Recognition of Clos_2709 by a helical minibinder

A methionine, flanked by small nonpolar residues and with aspartates farther out on either side, marked the binding site on the UPF0178 protein Clos_2709 from the Terrabacteria group. A 79-residue minibinder lay across this surface with two helices. All structures here were computer models, and all outcomes were predictions drawn from them rather than measurements.

Target sequence: MKILVDADGCPVKDIILKIAKKYHIKVVMVKNICHELHDDYAEIITVDQGRDVADITLINHTEKGDIVITQDYGVAAMALAKNAHAIHQNGWAYTDENIDELLMKRHMGQEIRRKHKKYTKIPKRTKEDDLQFERFLIHYLDENILKIRGHQDEI

Starting binder: NEEILEKLEEILDILEAQIIAIVQARMELHKEYKEAKKNGDEEKAEKIKKIIKELQDVKKYLLIAQRRVQAIYNEIESQ

In silico complex, binder last:
């Protein structure tokens, strides 16, 4: 079981690495060749094309039980279809029940922007957003993935 | 290049429409699943749940195809 991240689009890389080191979980980071990224813990996969090639590469390396961290609803949908976990970088989980609504919302927003040329202002990330992600990821690992390891304490 | 890019845009539009149709079908099937469970029809509910899962796999392949076509479009456009 490993954590996969598109490094170019992820504002919580340092939090992911901190938690993964503590829990001894492998991290795979996909990045574009134009980005500098140095880390002794993570496996770094470099692509020399655009975001769409990075997304395909990330999904190709995703296996059942892995964790994908992404803000992209399409990447999350692909991860869920591979029986992986998908987590948004704002600290909530993609599920089979919420993913279709999210994809529809993204689609309808695109149609509105095409027709009206309007933009919705996206709020800037805060330190509270980072803390929410950190708490969520720790809790998620404890409840959903490390329960198998916790069975040792029950026996 | 312009003729090719126009065809690729048409393909991307078709793929988006197919993805949205799958999303809509899955949302309707979830409603039918809940109704079957409410009525105690476990056999119907299980059949619906299997179809929902199979459509998630189809959606995955359409999303992958969409990104591959988008990558080709971007490559040609940058030339």
């Amino acid at each position: 079981m490993k954590i996969l991240v598109d490094a170019d689009g992820c504002p919580v890389k340092d939090i992911i690495l901190k938690i993964a080191k503590k829990y001894h979980i492998k991290v795979v980071m996909v990045k574009n060749i134009c980005h500098e990224l140095h880390d002794d813990y993570a496996e770094i996969i470099t692509v020399d094309q655009g975001r769409d090639v990075a997304d395909i590469t990330l999904i190709n390396h995703t296996e059942k039980g892995d964790i994908v961290i992404t803000q992209d609803y399409g990447v999350a949908a692909m991860a869920l279809a591979k029986n992986a976990h998908a987590i948004h970088q704002n600290g909530w989980a993609y599920t089979d029940e919420n993913i279709d609504e999210l994809l529809m919302k993204r689609h309808m927003g695109q149609e509105i922007r095409r027709k009206h040329k309007k933009y919705t202002k996206i709020p800037k990330r805060t330190k509270e957003d980072d803390l929410q992600f950190e708490r969520f990821l720790i809790h998620y690992l404890d409840e959903n993935i490390l329960k198998i390891r916790g069975h040792q304490d029950e026996i | 290049n312009e003729e090719i890019l126009e065809k690729l845009e048409e393909i991307l539009d078709i793929l988006e429409a197919q993805i949205i149709a799958i999303v809509q079908a899955r949302m309707e099937l979830h409603k039918e699943y809940k109704e079957a469970k409410k009525n105690g029809d476990e056999e119907k509910a299980e059949k619906i749940k299997k179809i929902i899962k199979e459509l998630q796999d189809v959606k995955k392949y359409l999303l992958i195809a969409q990104r591959r076509v988008q990558a080709i479009y971007n490559e040609i456009e940058s030339q």

Each design was made from, and compared with, the best so far, called the working design. Substituted residues always belonged to the binder, and the partners they touched to the target.

1. Val23Glu and Arg26Asn altered the first helix, where Val23 had rested against target Asp100, Leu103 and Met104, and Arg26 had formed salt bridges with Asp96 and Asp100. The modelled interaction became much weaker, and the binder could not be placed reliably. Adding an acid while removing a base probably suited this acidic patch poorly.

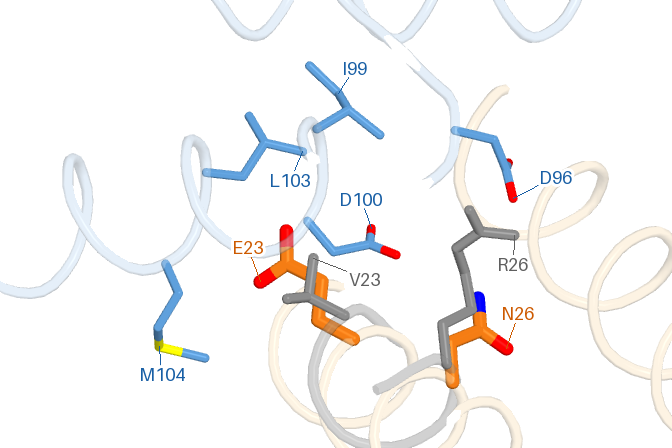
Val23Glu and Arg26Asn overlaid on the earlier pose, with old side chains gray, new ones orange, and target Asp96, Asp100, Leu103 and Met104 blue. Here and below, any dashes link polar atoms that lie close in one sampled model; the text goes by what most predictions agree on, which may be fewer bonds.

2. Val23Met replaced the same valine, while Gln70Asn shortened a side chain touching target Asp52. A large loss was predicted. No dependable binding arrangement emerged, so the contacts offered no explanation.

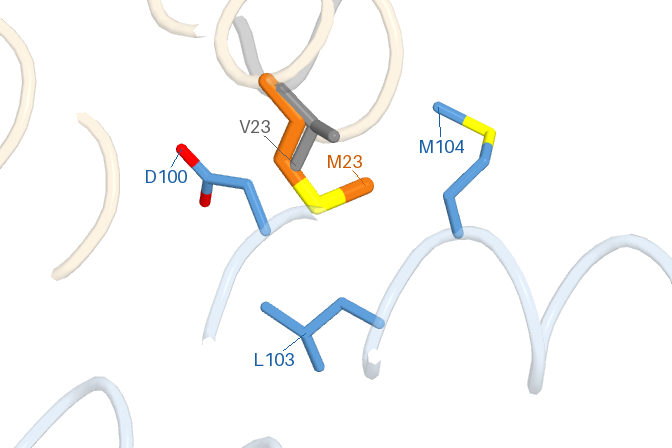
Val23Met beside target Asp100, Leu103 and Met104.

3. Arg67Tyr replaced a second-helix arginine that had paired with target Asp55 and Asp72 and leaned on Ile56 and Met78. The modelled interface improved, and this became the working design. The tyrosine hydrogen-bonded to Asp72 and settled among Asp52, Asp55, Ile56, Gly74, Val75 and Met78. Its ring apparently filled this partly nonpolar pocket well enough to outweigh the lost salt bridges.

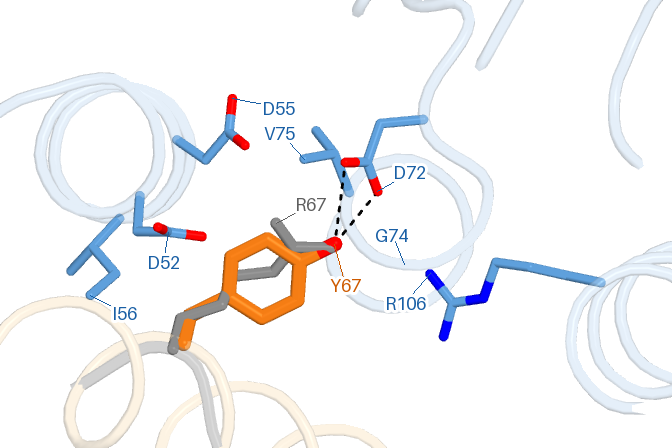
Arg67Tyr among target Asp55, Ile56, Asp72, Gly74 and Val75.

4. Ile20Met, His30Arg, Lys44Arg and Asp57Gln came together. Ile20 had touched target Met104 and His107, His30 had hydrogen-bonded to Asp96, and the others had lacked lasting partners. The set was predicted to stabilize the complex, and all four were carried forward. Met20 additionally reached Leu103, Arg30 formed salt bridges with Asp96 and Asp100, and Gln57 bonded to the Ala81 backbone. Any of these could have contributed, whereas Arg44 stayed out of contact.

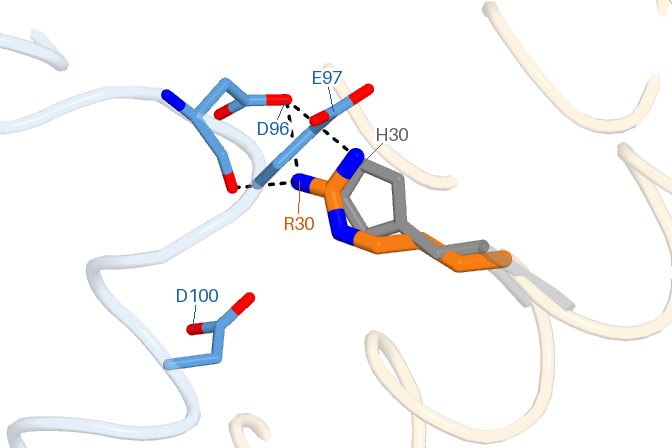
His30Arg near target Asp96, Glu97 and Asp100.

5. Glu16His, Arg30Lys, Gln66Thr and Arg68Glu changed residues that had met target His107, the Asp96 and Asp100 pair, Arg106 (marginally) and Ile56, respectively. The modelled interface deteriorated sharply. The binder shifted, leaving His16, Thr66 and Glu68 without stable partners and Lys30 paired only with Asp100. The cost may have been spread over several positions.

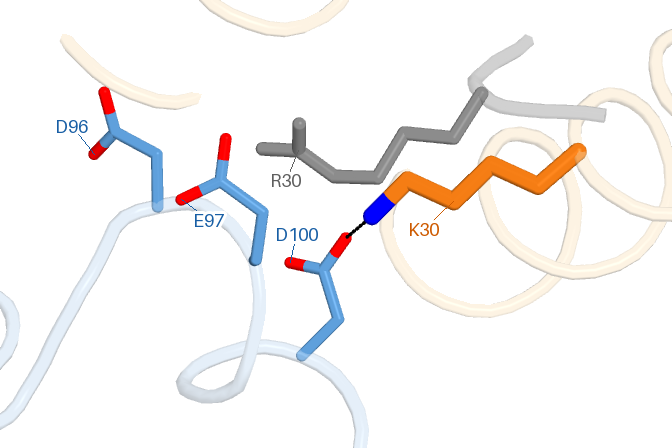
Arg30Lys near target Asp96, Glu97 and Asp100.

6. Gln56His, Arg68Glu, Gln70Glu and Ala71Ser ran along the second helix. Gln56 had touched target Ala81 and hydrogen-bonded to Asp96, Arg68 had met Ile56, Gln70 had met Asp52, and Ala71 had grazed Asp52 and Val53. Binding was predicted to weaken greatly. His56 bonded to the Ala81 backbone instead of Asp96, while contacts at binder positions 68 and 71 changed little. Glu70 sat close to Asp52, making repulsion a likely contributor.

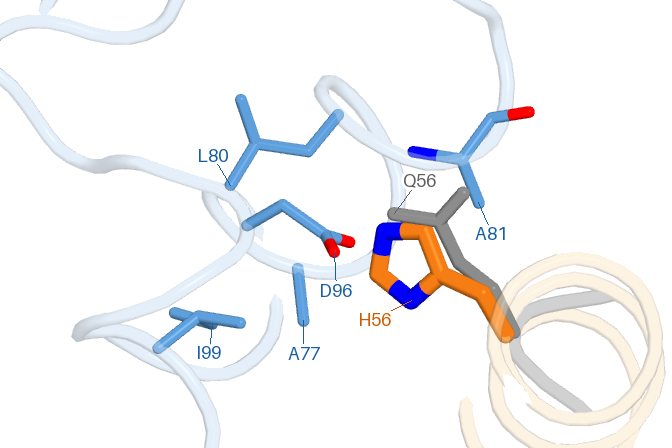
Gln56His beside target Leu80, Ala81 and Asp96.

7. Gln56Arg alone replaced the glutamine between target Ala81 and Asp96. The modelled interaction stayed about as strong, and the working design was retained. Arginine made a salt bridge to Asp96, hydrogen-bonded to Asn83 and touched Leu80 and Ala81. The cost of desolvating and ordering a long, charged side chain may have cancelled these additions.

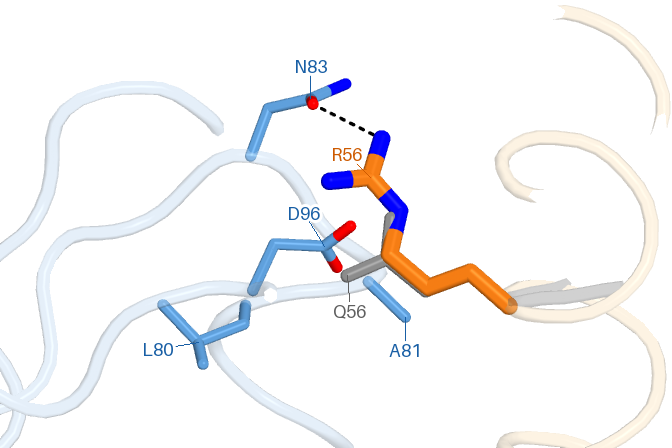
Gln56Arg with target Leu80, Ala81, Asn83 and Asp96.

8. Arg26Tyr and Asn74Asp replaced the arginine spanning target Asp96 and Asp100 and an asparagine hydrogen-bonded to Asp52. The pair was predicted to destabilize the complex severely. Tyr26 merely rested on Asp100, binder Arg30 traded its aspartate partners for Glu97, and Asp74 faced the like charge of Asp52. Charge matching seemingly suffered at both ends of the site.

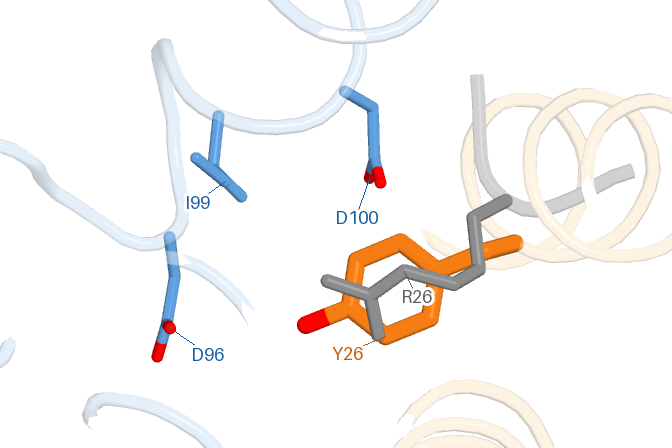
Arg26Tyr beside target Asp96, Ile99 and Asp100.

9. Arg26Lys and Asn74Asp changed the same aspartate-binding residues, this time preserving the positive charge. The predicted loss was again large. Lys26 paired only with target Asp100, and Asp74 again approached Asp52. That recurring repulsion was a plausible cause, although Asn74Asp was never tested alone.

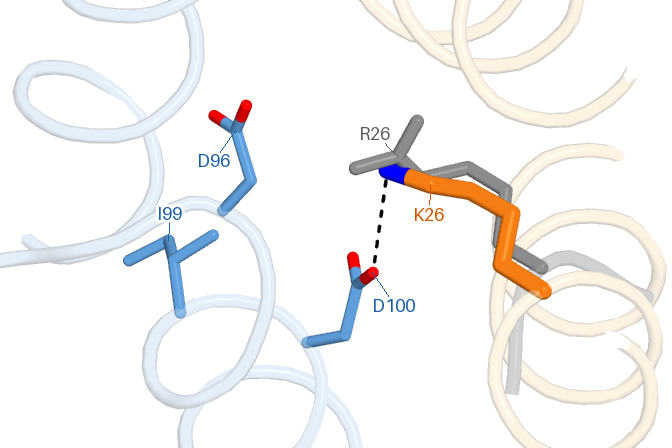
Arg26Lys beside target Asp96, Ile99 and Asp100.

10. Met27Leu and Asn74His replaced residues that had contacted target Asp100 and Asp52, respectively. The modelled interaction grew far weaker. Leu27 additionally touched Glu101 and Met104, but His74 lay against Asp52 and Ile56 without a hydrogen bond, and binder Glu16 lost His107. The extra packing apparently could not replace those polar contacts.

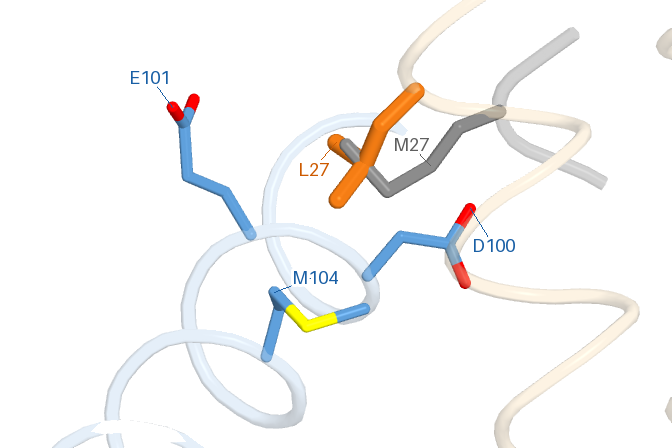
Met27Leu with target Asp100, Glu101 and Met104.

11. Glu16Gln and Gln56Asn altered the hydrogen-bond partners of target His107 and Asp96. They were predicted to weaken binding greatly, and no trustworthy placement was found. Removing a charge and shortening a side chain may have disturbed those bonds, but there were no contacts to confirm this.

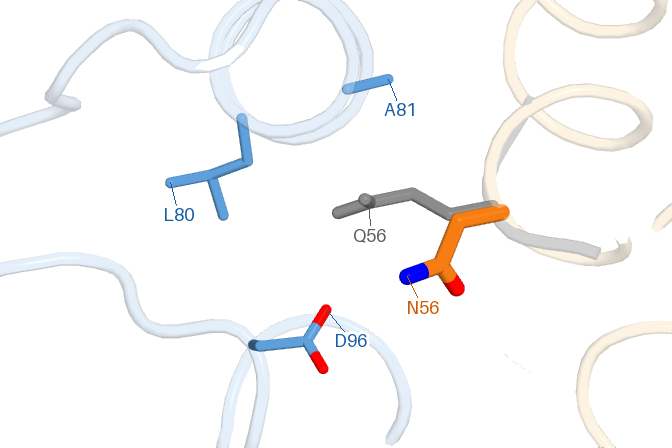
Gln56Asn overlaid on the earlier pose, near target Leu80, Ala81 and Asp96.

12. Arg30Lys, Gln57Val, Lys60Trp and Tyr67Val were combined. Arg30 had bridged target Asp96 and Asp100, Gln57 had bonded to Ala81, Lys60 had lain over Met78 and Ala81, and Tyr67 had filled the pocket by Asp72. The modelled interface deteriorated greatly. Trp60 additionally reached Ile59, but Lys30 lacked the Asp96 salt bridge, Val57 had no lasting partner, and Val67 touched only Val53 and Ile56. Vacating the pocket probably contributed.

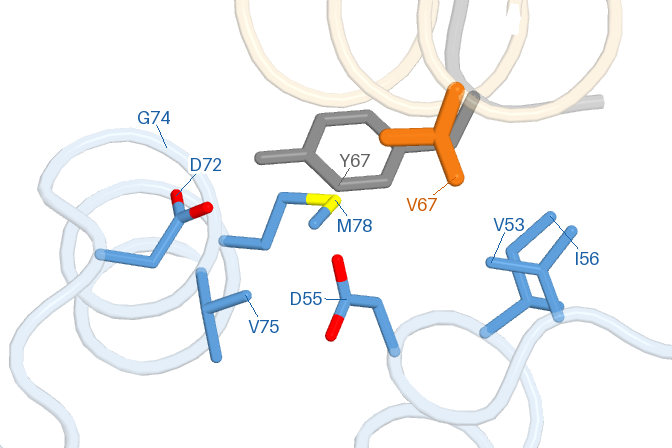
Tyr67Val among target Val53, Ile56, Asp72, Val75 and Met78.

13. Arg68Lys exchanged the basic residue lying against target Ile56. Predicted binding was essentially unchanged, and the substitution was not kept. Lysine made the same contact, suggesting that either long, positive side chain could serve.

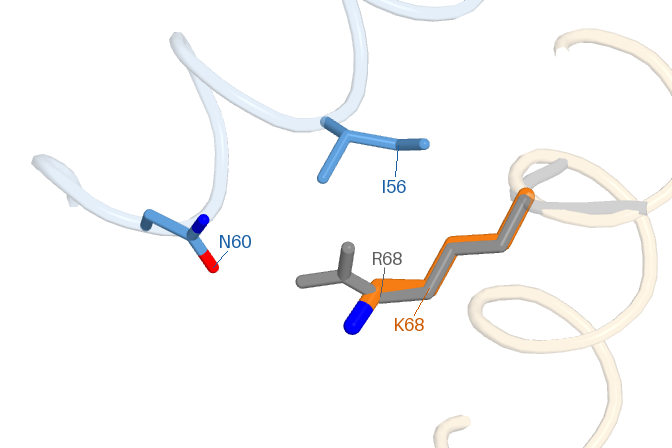
Arg68Lys beside target Ile56 and Asn60.

14. Tyr67His and Ala71Asn changed the ring bonded to target Asp72 and the alanine skimming Asp52 and Val53. The modelled interaction became weaker. The binder moved, and both new residues hydrogen-bonded to target Asn60. His67 touched Ile56, Ile59 and Met78 but not Asp72, perhaps because it lacked tyrosine's reach.

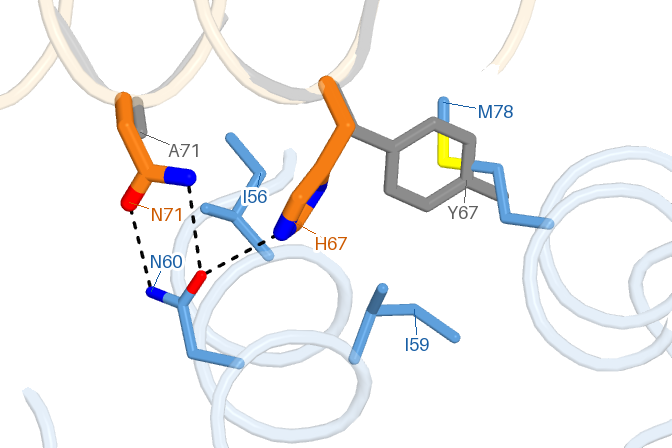
Tyr67His and Ala71Asn near target Ile56, Ile59, Asn60 and Met78, with the old binder overlaid on the new pose.

15. Lys59Asn and Ala71Arg replaced a lysine that had paired with target Asp100 and touched Leu103, and the alanine near Val53. Neither a clear gain nor a clear loss was predicted, so the working design stood. Asn59 only brushed Leu103, and binder Arg26 and Arg30 lost their salt bridges to Asp96. Arg71 resting on Val53, and new bonds from binder Glu16 and Gln66 to Arg106, may have compensated.

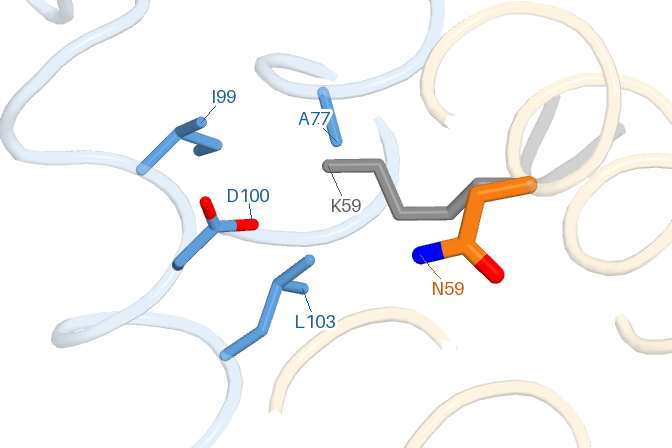
Lys59Asn near target Ala77, Ile99, Asp100 and Leu103.

16. Arg26Lys and Gln56Phe changed two partners of target Asp96, which had also touched Asp100 and Ala81, respectively. They were predicted to destabilize the complex strongly. Lys26 kept the salt bridges, while Phe56 lay against Leu80, Ala81 and Asp96 without a hydrogen bond, and binder Arg30 lost its bond to the Asp96 backbone. Covering a carboxylate with a nonpolar ring was probably costly.

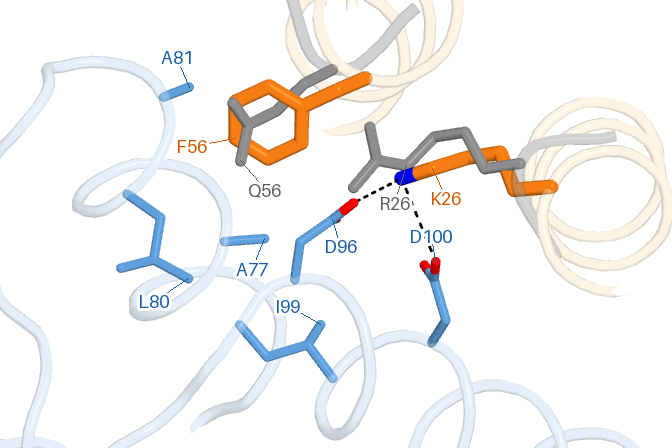
Gln56Phe and Arg26Lys with target Leu80, Ala81, Asp96 and Asp100.

17. Lys59Arg and Lys60Phe replaced adjacent lysines, the first contacting target Asp100 and Leu103, the second Met78 and Ala81. The modelled interaction became stronger, and both entered the working design. Arg59 kept the same partners, while Phe60 spread over target Ile59, Met78, Ala81 and Lys82. Binder Asp13 also paired with Arg114, and Glu16 and Gln66 engaged Arg106. The ring plausibly suited this largely nonpolar patch, though neither substitution was tested separately.

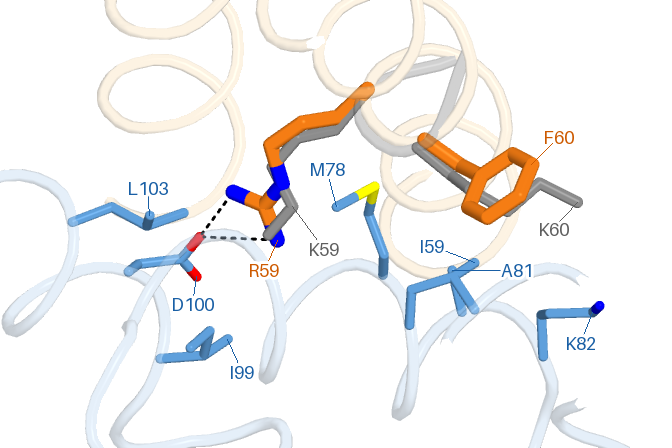
Lys60Phe and Lys59Arg with target Ile59, Met78, Ala81, Lys82, Asp100 and Leu103.

18. Asp13Tyr, Arg26Glu, Phe60Glu and Tyr67His altered the partners of target Arg114, the Asp96 and Asp100 pair, the Met78 patch and the Asp72 pocket, respectively. A large predicted loss followed. Tyr13 only grazed Glu111, Glu26 confronted Asp100, Glu60 retained just Met78 and Ala81, and His67 bonded to Asp55 instead of Asp72. Repulsion and reduced packing probably acted together.

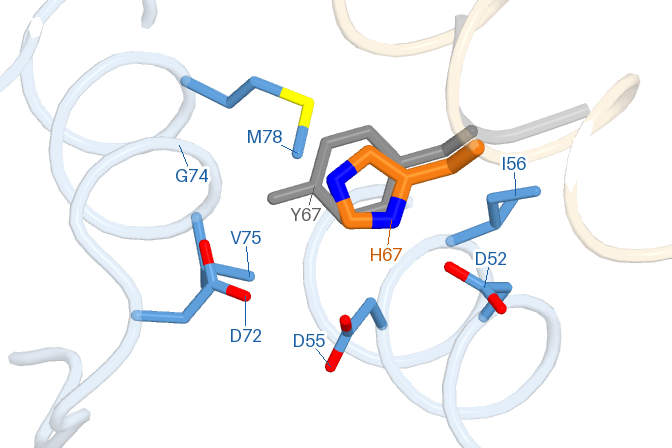
Tyr67His among target Asp52, Asp55, Ile56, Asp72 and Met78.

19. Arg30His, Arg59Lys, Leu63Tyr and Ile64Leu changed two arginines paired with target Asp100 and two aliphatic residues touching Met78. The modelled interface deteriorated. Lys59 kept its partners, Tyr63 added Gly74, Ala77 and Leu103, and Leu64 moved to Ile56. His30 held the Asp96 backbone but made no salt bridges, and binder Glu16 and Gln66 released Arg106. These polar losses may have outweighed the added packing.

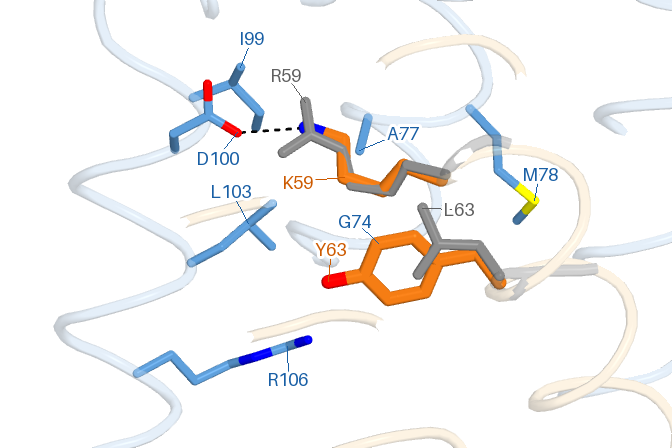
Leu63Tyr and Arg59Lys with target Gly74, Ala77, Met78, Asp100 and Leu103.

Design 17 was the best overall, with a large predicted gain over the start. It carried Ile20Met, His30Arg, Lys44Arg, Asp57Gln, Lys59Arg, Lys60Phe and Arg67Tyr.

Final binder: NEEILEKLEEILDILEAQIMAIVQARMELRKEYKEAKKNGDEERAEKIKKIIKELQQVRFYLLIAQYRVQAIYNEIESQ

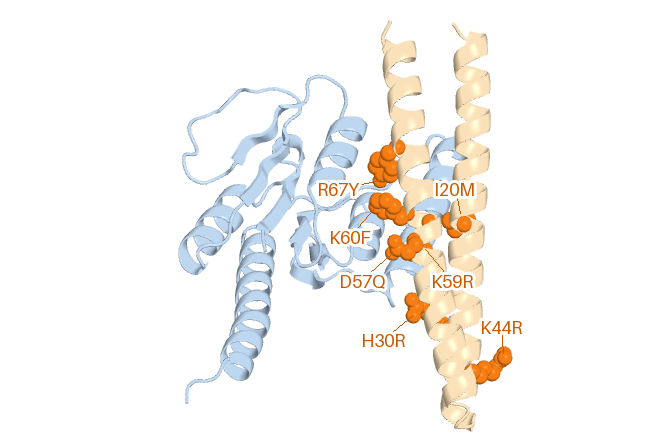
The final complex, with the target pale blue, the binder pale orange and side chains differing from the start shown as orange spheres.

The predictions favored a binder that surrounded target Met78 with aromatic and aliphatic side chains. Tyrosine at binder position 67, combining a ring with a hydrogen bond to Asp72, had the clearest support, and Phe60, Leu63 and Ile64 completed the cluster. Binder Met20 and Val23 covered the surface around target Leu103, while arginines at 26, 30 and 59 answered the acidic patch of Asp96 and Asp100. At the edges, the favored design offered acids at 13 and 16 to target Arg114, Arg106 and His107, and neutral amides at 56, 57, 66, 70 and 74.

The predictions disfavored designs with acids at binder positions 23, 26, 70 or 74, all near target aspartates, as well as those with smaller residues at 67 or rings at 56, although these warnings all came from combined substitutions. Additional contacts alone did not ensure a predicted gain, particularly when existing hydrogen bonds were lost.